# Editing an antibody Fv against a thioredoxin-like fold protein

The target was a thioredoxin-like fold domain-containing protein from Planctomycetota.

Target sequence: MIIEIFGKQDCKLCESAKKKITHFLQKWDVKGNVQVVFRDMETEEGAAEGDFFDVFEIPSVLLKEDRDSVVARWDGQAPPSDELQRRLCA

Starting Fv, numbered sequentially along each chain: VH: DVQLQESGPGLVKPSQSLSLTCTVTGYSLTRNARRNWIRQFPGNKLEWMGYITKKGTTEYNPSLKSRISITRDTSKNQFFLQLNSVTTEDTATYYCAIRSVLGNYWGQGTLVTVSA VL: DIVLTQSPTIMSVSPGEKVTLTCSASSSVLEAYMYWYQQKPGSSPKVWIYSASSLASGVPARFSGSGSGTSYSLTISSMEAEDAASYFCLQSREVPWTFGGGTKLELK

The predicted pose of the binder on its target:
Amino acid sequence: MIIEIFGKQDCKLCESAKKKITHFLQKWDVKGNVQVVFRDMETEEGAAEGDFFDVFEIPSVLLKEDRDSVVARWDGQAPPSDELQRRLCA
Amino acid sequence: DVQLQESGPGLVKPSQSLSLTCTVTGYSLTRNARRNWIRQFPGNKLEWMGYITKKGTTEYNPSLKSRISITRDTSKNQFFLQLNSVTTEDTATYYCAIRSVLGNYWGQGTLVTVSA
Amino acid sequence: DIVLTQSPTIMSVSPGEKVTLTCSASSSVLEAYMYWYQQKPGSSPKVWIYSASSLASGVPARFSGSGSGTSYSLTISSMEAEDAASYFCLQSREVPWTFGGGTKLELK
């Protein structure tokens, strides 16, 4: 499982989303099973990834099975903790 | 350096169609963004008219839905507004704008007067 | 439609005073979708604050944005002459996107 977080360096909501997600992965003891990737939309690579997945808002969070398989997404917010828990801890 | 420029007729007669072009430099319209048309009436009220995405998906203000069309030509780096059946109430300054995660860019605006 | 209410329509403030402009939404809007624009006469609106609290590039640090749900504000810690302008909030959470009616900020 991969969690992609799309954002920018000076985005307060993006930092909050990163912190929230990291906190819950540690709390649920699943951090070793989930790769967390931050996509900086101000870089060519982050922007290209965001273009491919139609990211219009930041933060946007994608839960993926692999590089191309999106199983859930939350645009303009961090995932609600109960939704993320259900998908990671079933 | 991103620049947007609106172009089109400044005077349109009632019942005709208003057609505007937004020409973009410094930003590729193959990139992910919402390309908007916004107008500002006398008295400074702003109205969002609609947008088009790179894939051609459009959203329109329901108040305009029967009369508005937004299209794009990514090879020319342009997008377009058509507003049909205009009245004097459509007199406004028309702006094109790009909203993306990378930035928010507006044109200078063009005044369109609808008058007999 | 989400209605954004900005009051008063005109506000007069002395240099150096703190300014708070408000934007009330008729229903809840996620912060990521709340924007503030500054417009001076003869110019197009410029994005001033995005995602409720993030300053656009080149915006002086005396500006700040805050809020959540239905209540948002733009604050100027100390009024400067160059801050005299009209300020509009925008929600982009729901179609149609809607602007507030604006507050014209004047220097006394």

All structures and outcomes here came from computational prediction, and real binding may differ.

## The CDR-H1 and CDR-L1 loops

Compared with the starting Fv, the design carrying heavy-chain Asn32Lys and light-chain Leu30Tyr showed a large predicted loss of affinity. Heavy-chain Asn32 had packed against target Asp51 and Phe56 and hydrogen-bonded to Asp51 and the Val55 backbone, whereas light-chain Leu30 only grazed the target. No reliable pose emerged, perhaps because a long lysine could not reproduce asparagine's close fit.

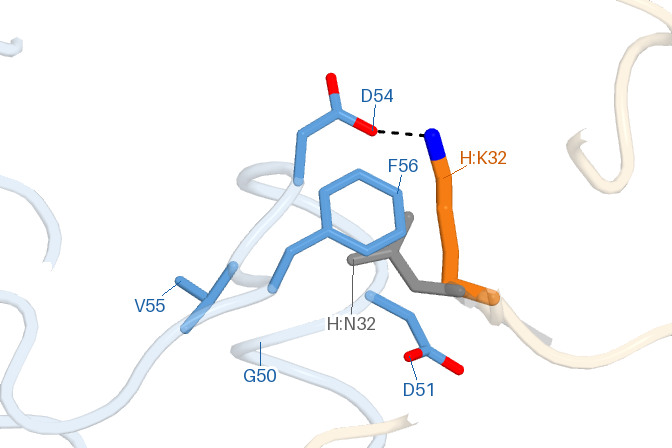
Heavy-chain Asn32Lys near target Asp51, Val55 and Phe56, with the old side chain gray, the new one orange and target residues blue. Only one of the repeated predictions is pictured each time, with dashes for its possible hydrogen bonds; the text counts only contacts that most of the models share.

Heavy-chain Arg31Tyr and Arg34Leu with light-chain Ala32Asn and Tyr33Leu rendered the binder far less potent in the model than the current lead, still the starting Fv. The arginines had formed salt bridges with target Asp51 and Glu57, and both light-chain residues had rested on target Gly76. The pose became uncertain, and no single edit could be blamed.

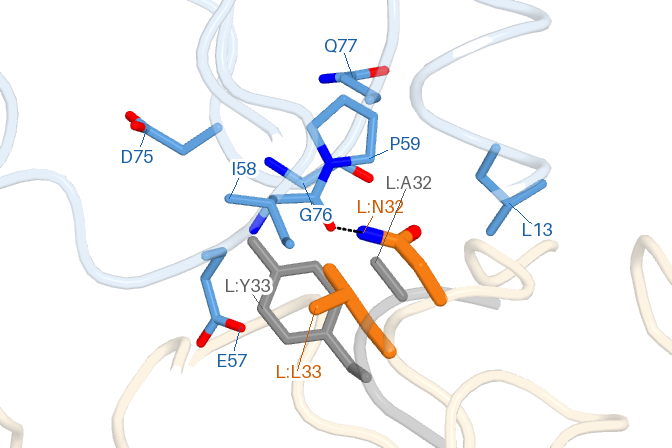
Light-chain Ala32Asn and Tyr33Leu near target Glu57, Asp75 and Gly76.

Heavy-chain Arg35Trp with light-chain Glu31Ala was expected to weaken binding sharply. Heavy-chain position 35 had no steady target contact either way, while light-chain Ala31 lost glutamate's packing on target Leu13. The pose shifted: heavy-chain Lys54 gained a salt bridge to target Asp54, but heavy-chain Arg34 lost its bridge to Glu57 and Thr53 left Phe56. The bulky tryptophan may have acted indirectly.

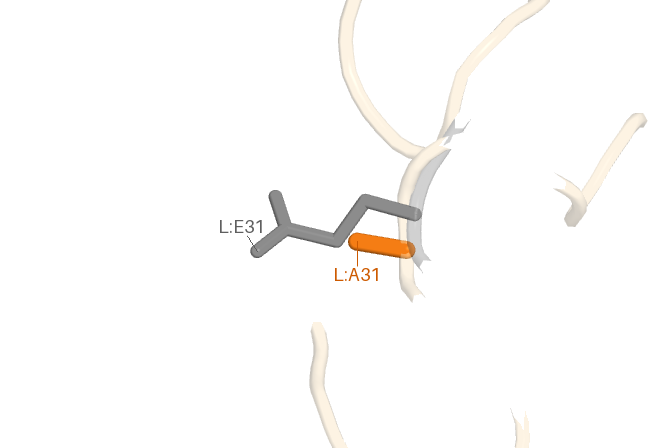
Light-chain Glu31Ala, with the old binder laid onto the new pose and no target residue close enough to draw.

Carrying heavy-chain Asn32Lys and light-chain Tyr33Trp, the binder was predicted to attach much less firmly. Light-chain Tyr33 had packed on target Glu57 and Gly76 and hydrogen-bonded to the Asp75 backbone. Again no dependable pose formed, casting suspicion on the recurring lysine without isolating it.

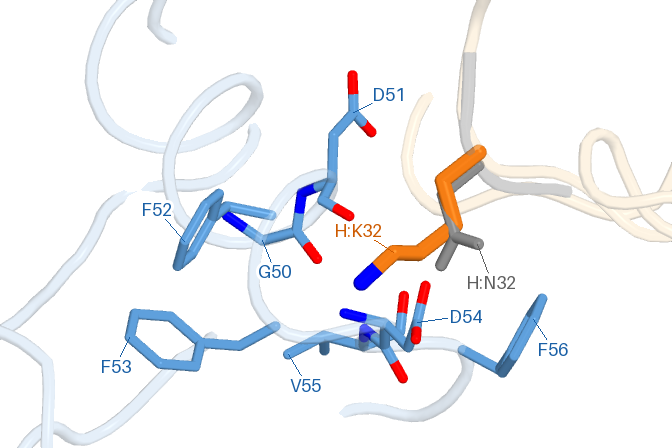
Heavy-chain Asn32Lys, laid onto the earlier pose, near target Asp51, Val55 and Phe56.

The design with heavy-chain Arg31Lys, Ala33Leu, Arg34Asn and Arg99Tyr showed a steep drop in computed affinity. Heavy-chain Arg34 and Arg99 had both paired with target Glu57, and their replacements were neutral. The pose was unresolved, plausibly because that carboxylate lost its charged partners.

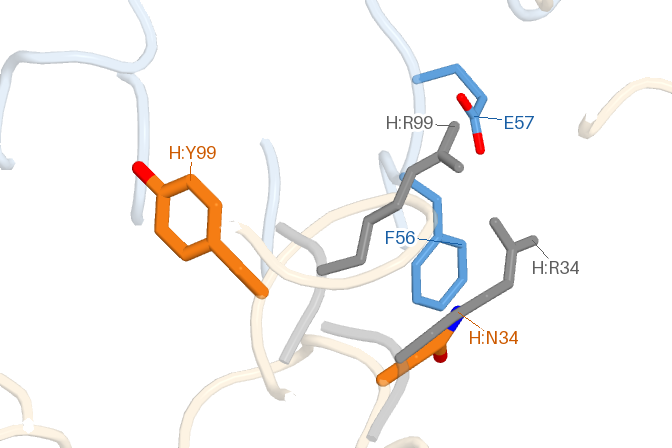
Heavy-chain Arg99Tyr and Arg34Asn, laid onto the earlier pose, beside target Phe56 and Glu57.

Heavy-chain Asn32Tyr with light-chain Leu30Tyr made the binder less potent in the prediction. Light-chain Tyr30 gained packing and a hydrogen bond with target Gln77, but heavy-chain Tyr32 traded asparagine's whole network for packing on target Ala47. Since the first design shared Leu30Tyr, tyrosine appeared less harmful than lysine at heavy-chain position 32.

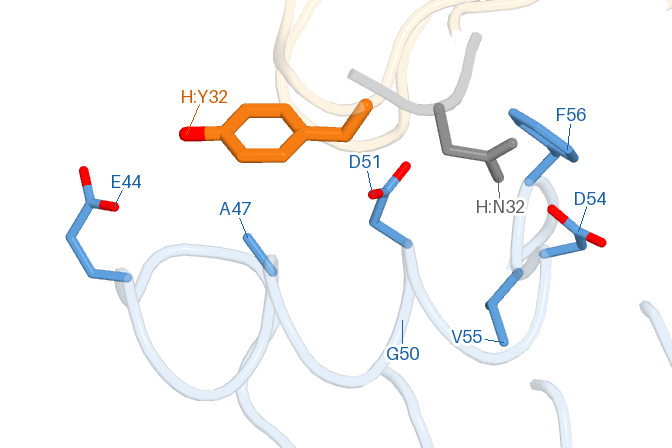
Heavy-chain Asn32Tyr near target Ala47, Asp51, Val55 and Phe56.

## CDR-L2 and neighboring loops

Heavy-chain Arg34Ser with light-chain Ser51Asn was expected to weaken binding greatly. Light-chain Ser51 had only brushed target Leu13 and Ile58, whereas heavy-chain Arg34 had lain against Phe56 while pairing with Glu57. Serine could supply neither that reach nor that charge, which may explain why no convincing pose was found.

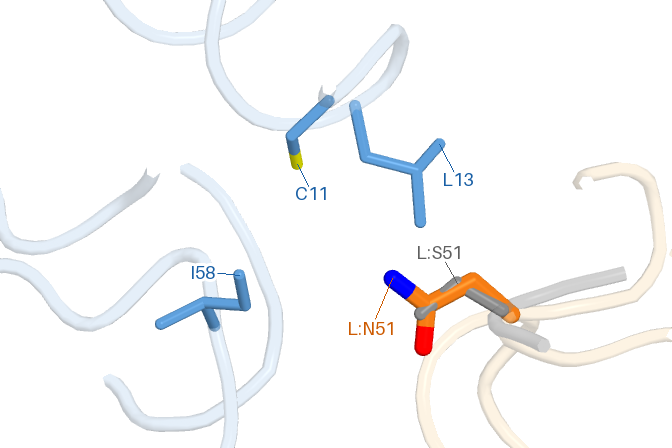
Light-chain Ser51Asn near target Cys11, Leu13 and Ile58.

With light-chain Glu31Pro and Ser51Gln, the binder was predicted to attach more firmly, and this design became the current lead. The longer light-chain Gln51 packed on target Leu13 and hydrogen-bonded to the Ile58 backbone, while Pro31 only skimmed Leu13. These new contacts apparently outweighed the loss of the heavy-chain Arg34 salt bridge and of light-chain Tyr50 packing on target Lys8.

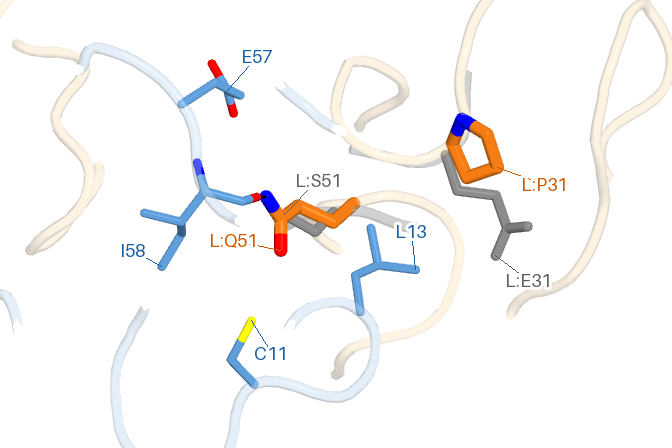
Light-chain Ser51Gln and Glu31Pro near target Leu13, Glu57 and Ile58.

Against this lead, the design carrying heavy-chain Thr53Leu and light-chain Pro31Ile lost predicted affinity. It adopted a different pose, with heavy-chain Leu53 on target Asp51 and Phe52 instead of Phe56, and light-chain Ile31 making no steady contact. Leucine may have been too large for threonine's place beside Phe56.

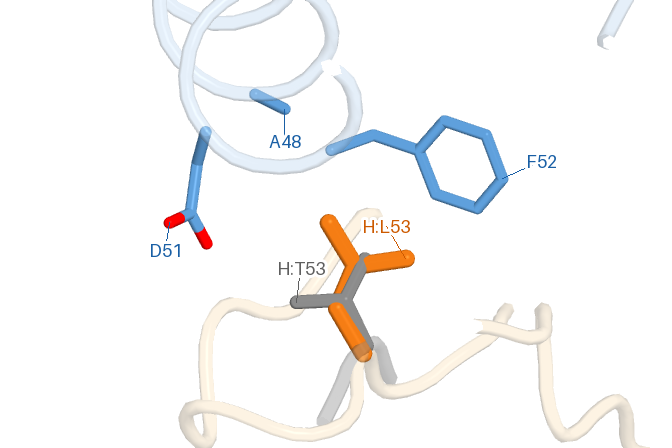
Heavy-chain Thr53Leu, with the old binder laid onto the new pose, near target Ala48, Asp51 and Phe52.

Heavy-chain Arg99Ile with light-chain Tyr50Ser, Gln51Phe and Ser54Asn rendered the binder more potent in the model, and the set was carried forward. Light-chain Phe51 exchanged glutamine's contacts for hydrophobic packing on target Ile58, Pro31 settled onto Leu13, and Asn54 lightly touched Asp10, Cys11 and Lys12. Heavy-chain Ile99 and light-chain Ser50 made no steady contact. Heavy-chain Arg34 took back the salt bridge to target Glu57, suggesting that Arg99 was dispensable while Arg34 remained.

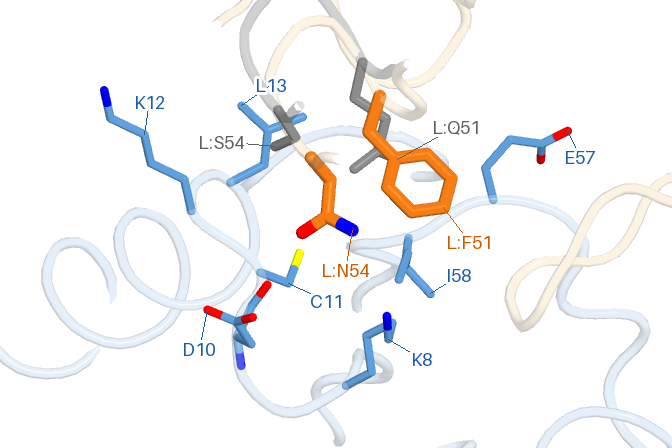
Light-chain Gln51Phe and Ser54Asn near target Asp10, Lys12, Leu13 and Ile58.

Light-chain Pro31Lys with Phe51Val was expected to weaken binding severely relative to the new lead. Both new residues packed on target Leu13, but position 51 no longer reached Ile58, and heavy-chain Leu102 lost its packing on target Glu42. Valine was perhaps too short to replace the ring.

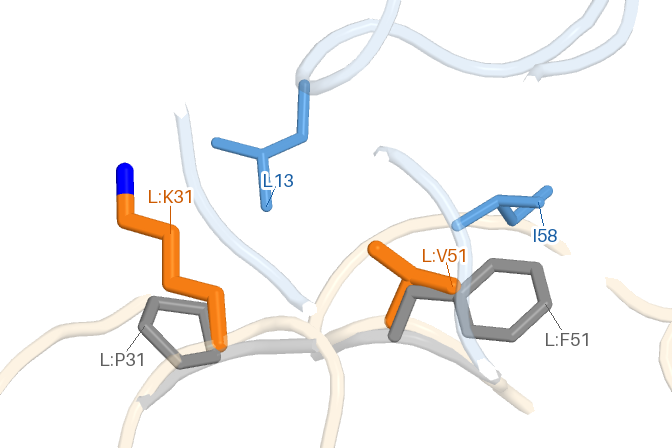
Light-chain Phe51Val and Pro31Lys beside target Leu13 and Ile58.

## CDR-H3 and the surrounding rim

Carrying heavy-chain Arg31Leu and Val101Asn, the binder was predicted to attach less firmly. Heavy-chain Leu31 gave up the salt bridge to target Asp51. Asn101 hydrogen-bonded to target Glu57 and the Ile58 backbone but lost valine's packing on Met41 and Phe56. Light-chain Tyr35 also bonded to Glu57, yet the added polar contacts seemingly did not repay the lost charge pairing and hydrophobic fit.

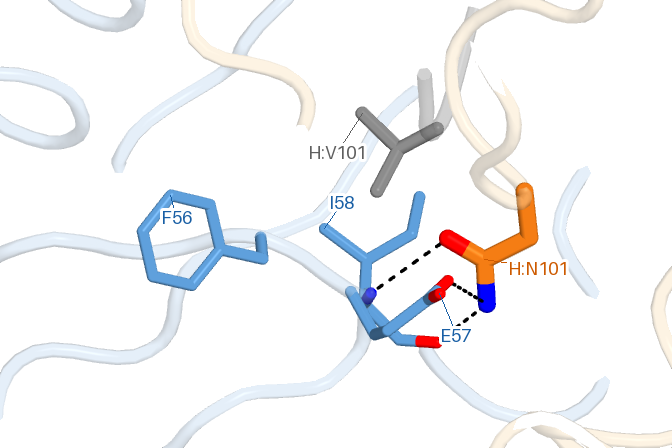
Heavy-chain Val101Asn, with the old binder laid onto the new pose, near target Phe56, Glu57 and Ile58.

The design with heavy-chain Lys54Ser and light-chain Tyr33Thr showed a gain in computed affinity and became the current lead. Direct contacts did not explain this: heavy-chain Ser54 had no steady partner, and light-chain Thr33 kept only a slight touch on target Glu57. Smaller side chains may have let neighbors settle, since light-chain Leu30 now packed on target Gly76, and heavy-chain Lys55 and light-chain Asn54 hydrogen-bonded to the backbones of target Phe52 and Lys12, respectively.

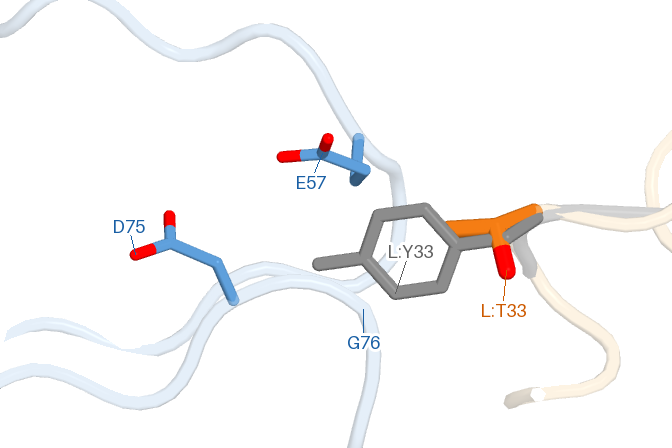
Light-chain Tyr33Thr near target Glu57, Asp75 and Gly76.

Heavy-chain Ala33Val with Val101His left the binder less potent in the prediction. Heavy-chain Val33, like alanine, only grazed target Phe56. His101 still packed on target Met41, Phe56 and Ile58 and bonded to the Phe56 backbone, but no longer packed on Glu57, while light-chain Asn54 lost its bond to target Lys12. The larger, more polar ring may have fitted less snugly.

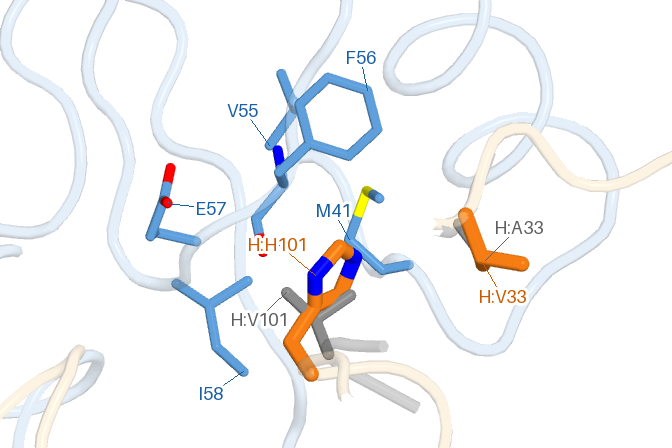
Heavy-chain Val101His and Ala33Val near target Met41, Phe56, Glu57 and Ile58.

Heavy-chain Arg31His with light-chain Phe51Asp was expected to weaken binding considerably. Heavy-chain Arg31, by now paired with target Glu44, gave way to a histidine that just brushed Asp51. Light-chain Asp51 hardly reached target Leu13 and Ile58, and light-chain Asn54 lost its bonds to the Asp10 and Lys12 backbones. A short, charged side chain probably suited this hydrophobic patch poorly.

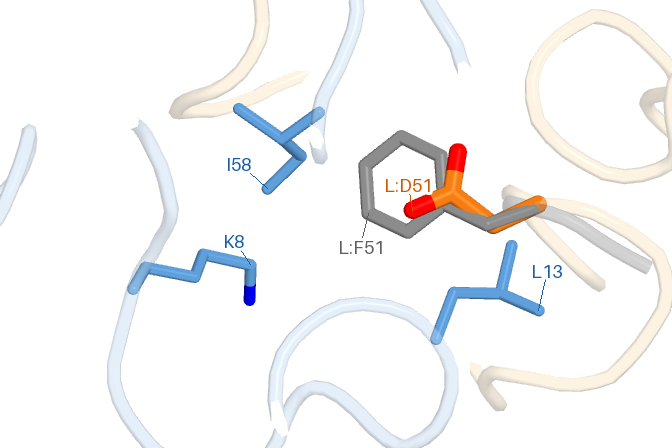
Light-chain Phe51Asp near target Lys8, Leu13 and Ile58.

## The whole interface

The best design overall carried heavy-chain Lys54Ser and Arg99Ile with light-chain Glu31Pro, Tyr33Thr, Tyr50Ser, Ser51Phe and Ser54Asn. It was predicted to bind far better than the starting Fv, with a confidently modelled interface.

Final sequence: VH: DVQLQESGPGLVKPSQSLSLTCTVTGYSLTRNARRNWIRQFPGNKLEWMGYITSKGTTEYNPSLKSRISITRDTSKNQFFLQLNSVTTEDTATYYCAIISVLGNYWGQGTLVTVSA VL: DIVLTQSPTIMSVSPGEKVTLTCSASSSVLPATMYWYQQKPGSSPKVWISFASNLASGVPARFSGSGSGTSYSLTISSMEAEDAASYFCLQSREVPWTFGGGTKLELK

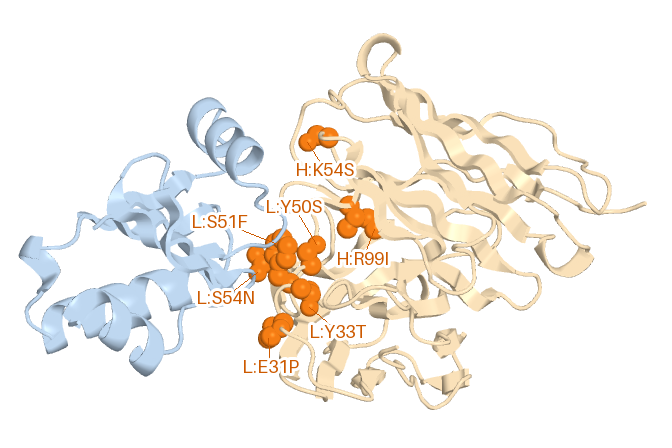
The final complex, with the target pale blue, the binder pale orange and side chains that differ from the start shown as orange spheres.

Edits always came in groups, so preferences at single positions remain inferences. The predictions favored a heavy chain that met the target's acidic residues with long, positive side chains: Arg31 at target Glu44 or Asp51, Arg34 at Glu57 and Lys55 at Asp54. Around target Phe56 they favored compact heavy-chain residues: Asn32 for hydrogen bonds to Asp51 and Val55, Thr53 for packing, and nonpolar Val101, which joined Leu102 against target Met41.

On the light chain, they favored an uncharged residue at position 51 long enough to reach target Ile58, with phenylalanine in the best design. Pro31 covered target Leu13, Leu30 and Ala32 lay on Gly76, and Asn54 bonded to the Asp10 and Lys12 backbones. Large side chains at light-chain 33 and 50 and a positive charge at heavy-chain 99 appeared unnecessary.

The predictions argued against replacing heavy-chain Arg31 or Arg34, enlarging heavy-chain Asn32 or Thr53, making heavy-chain Val101 polar, or placing a short or acidic residue at light-chain 51.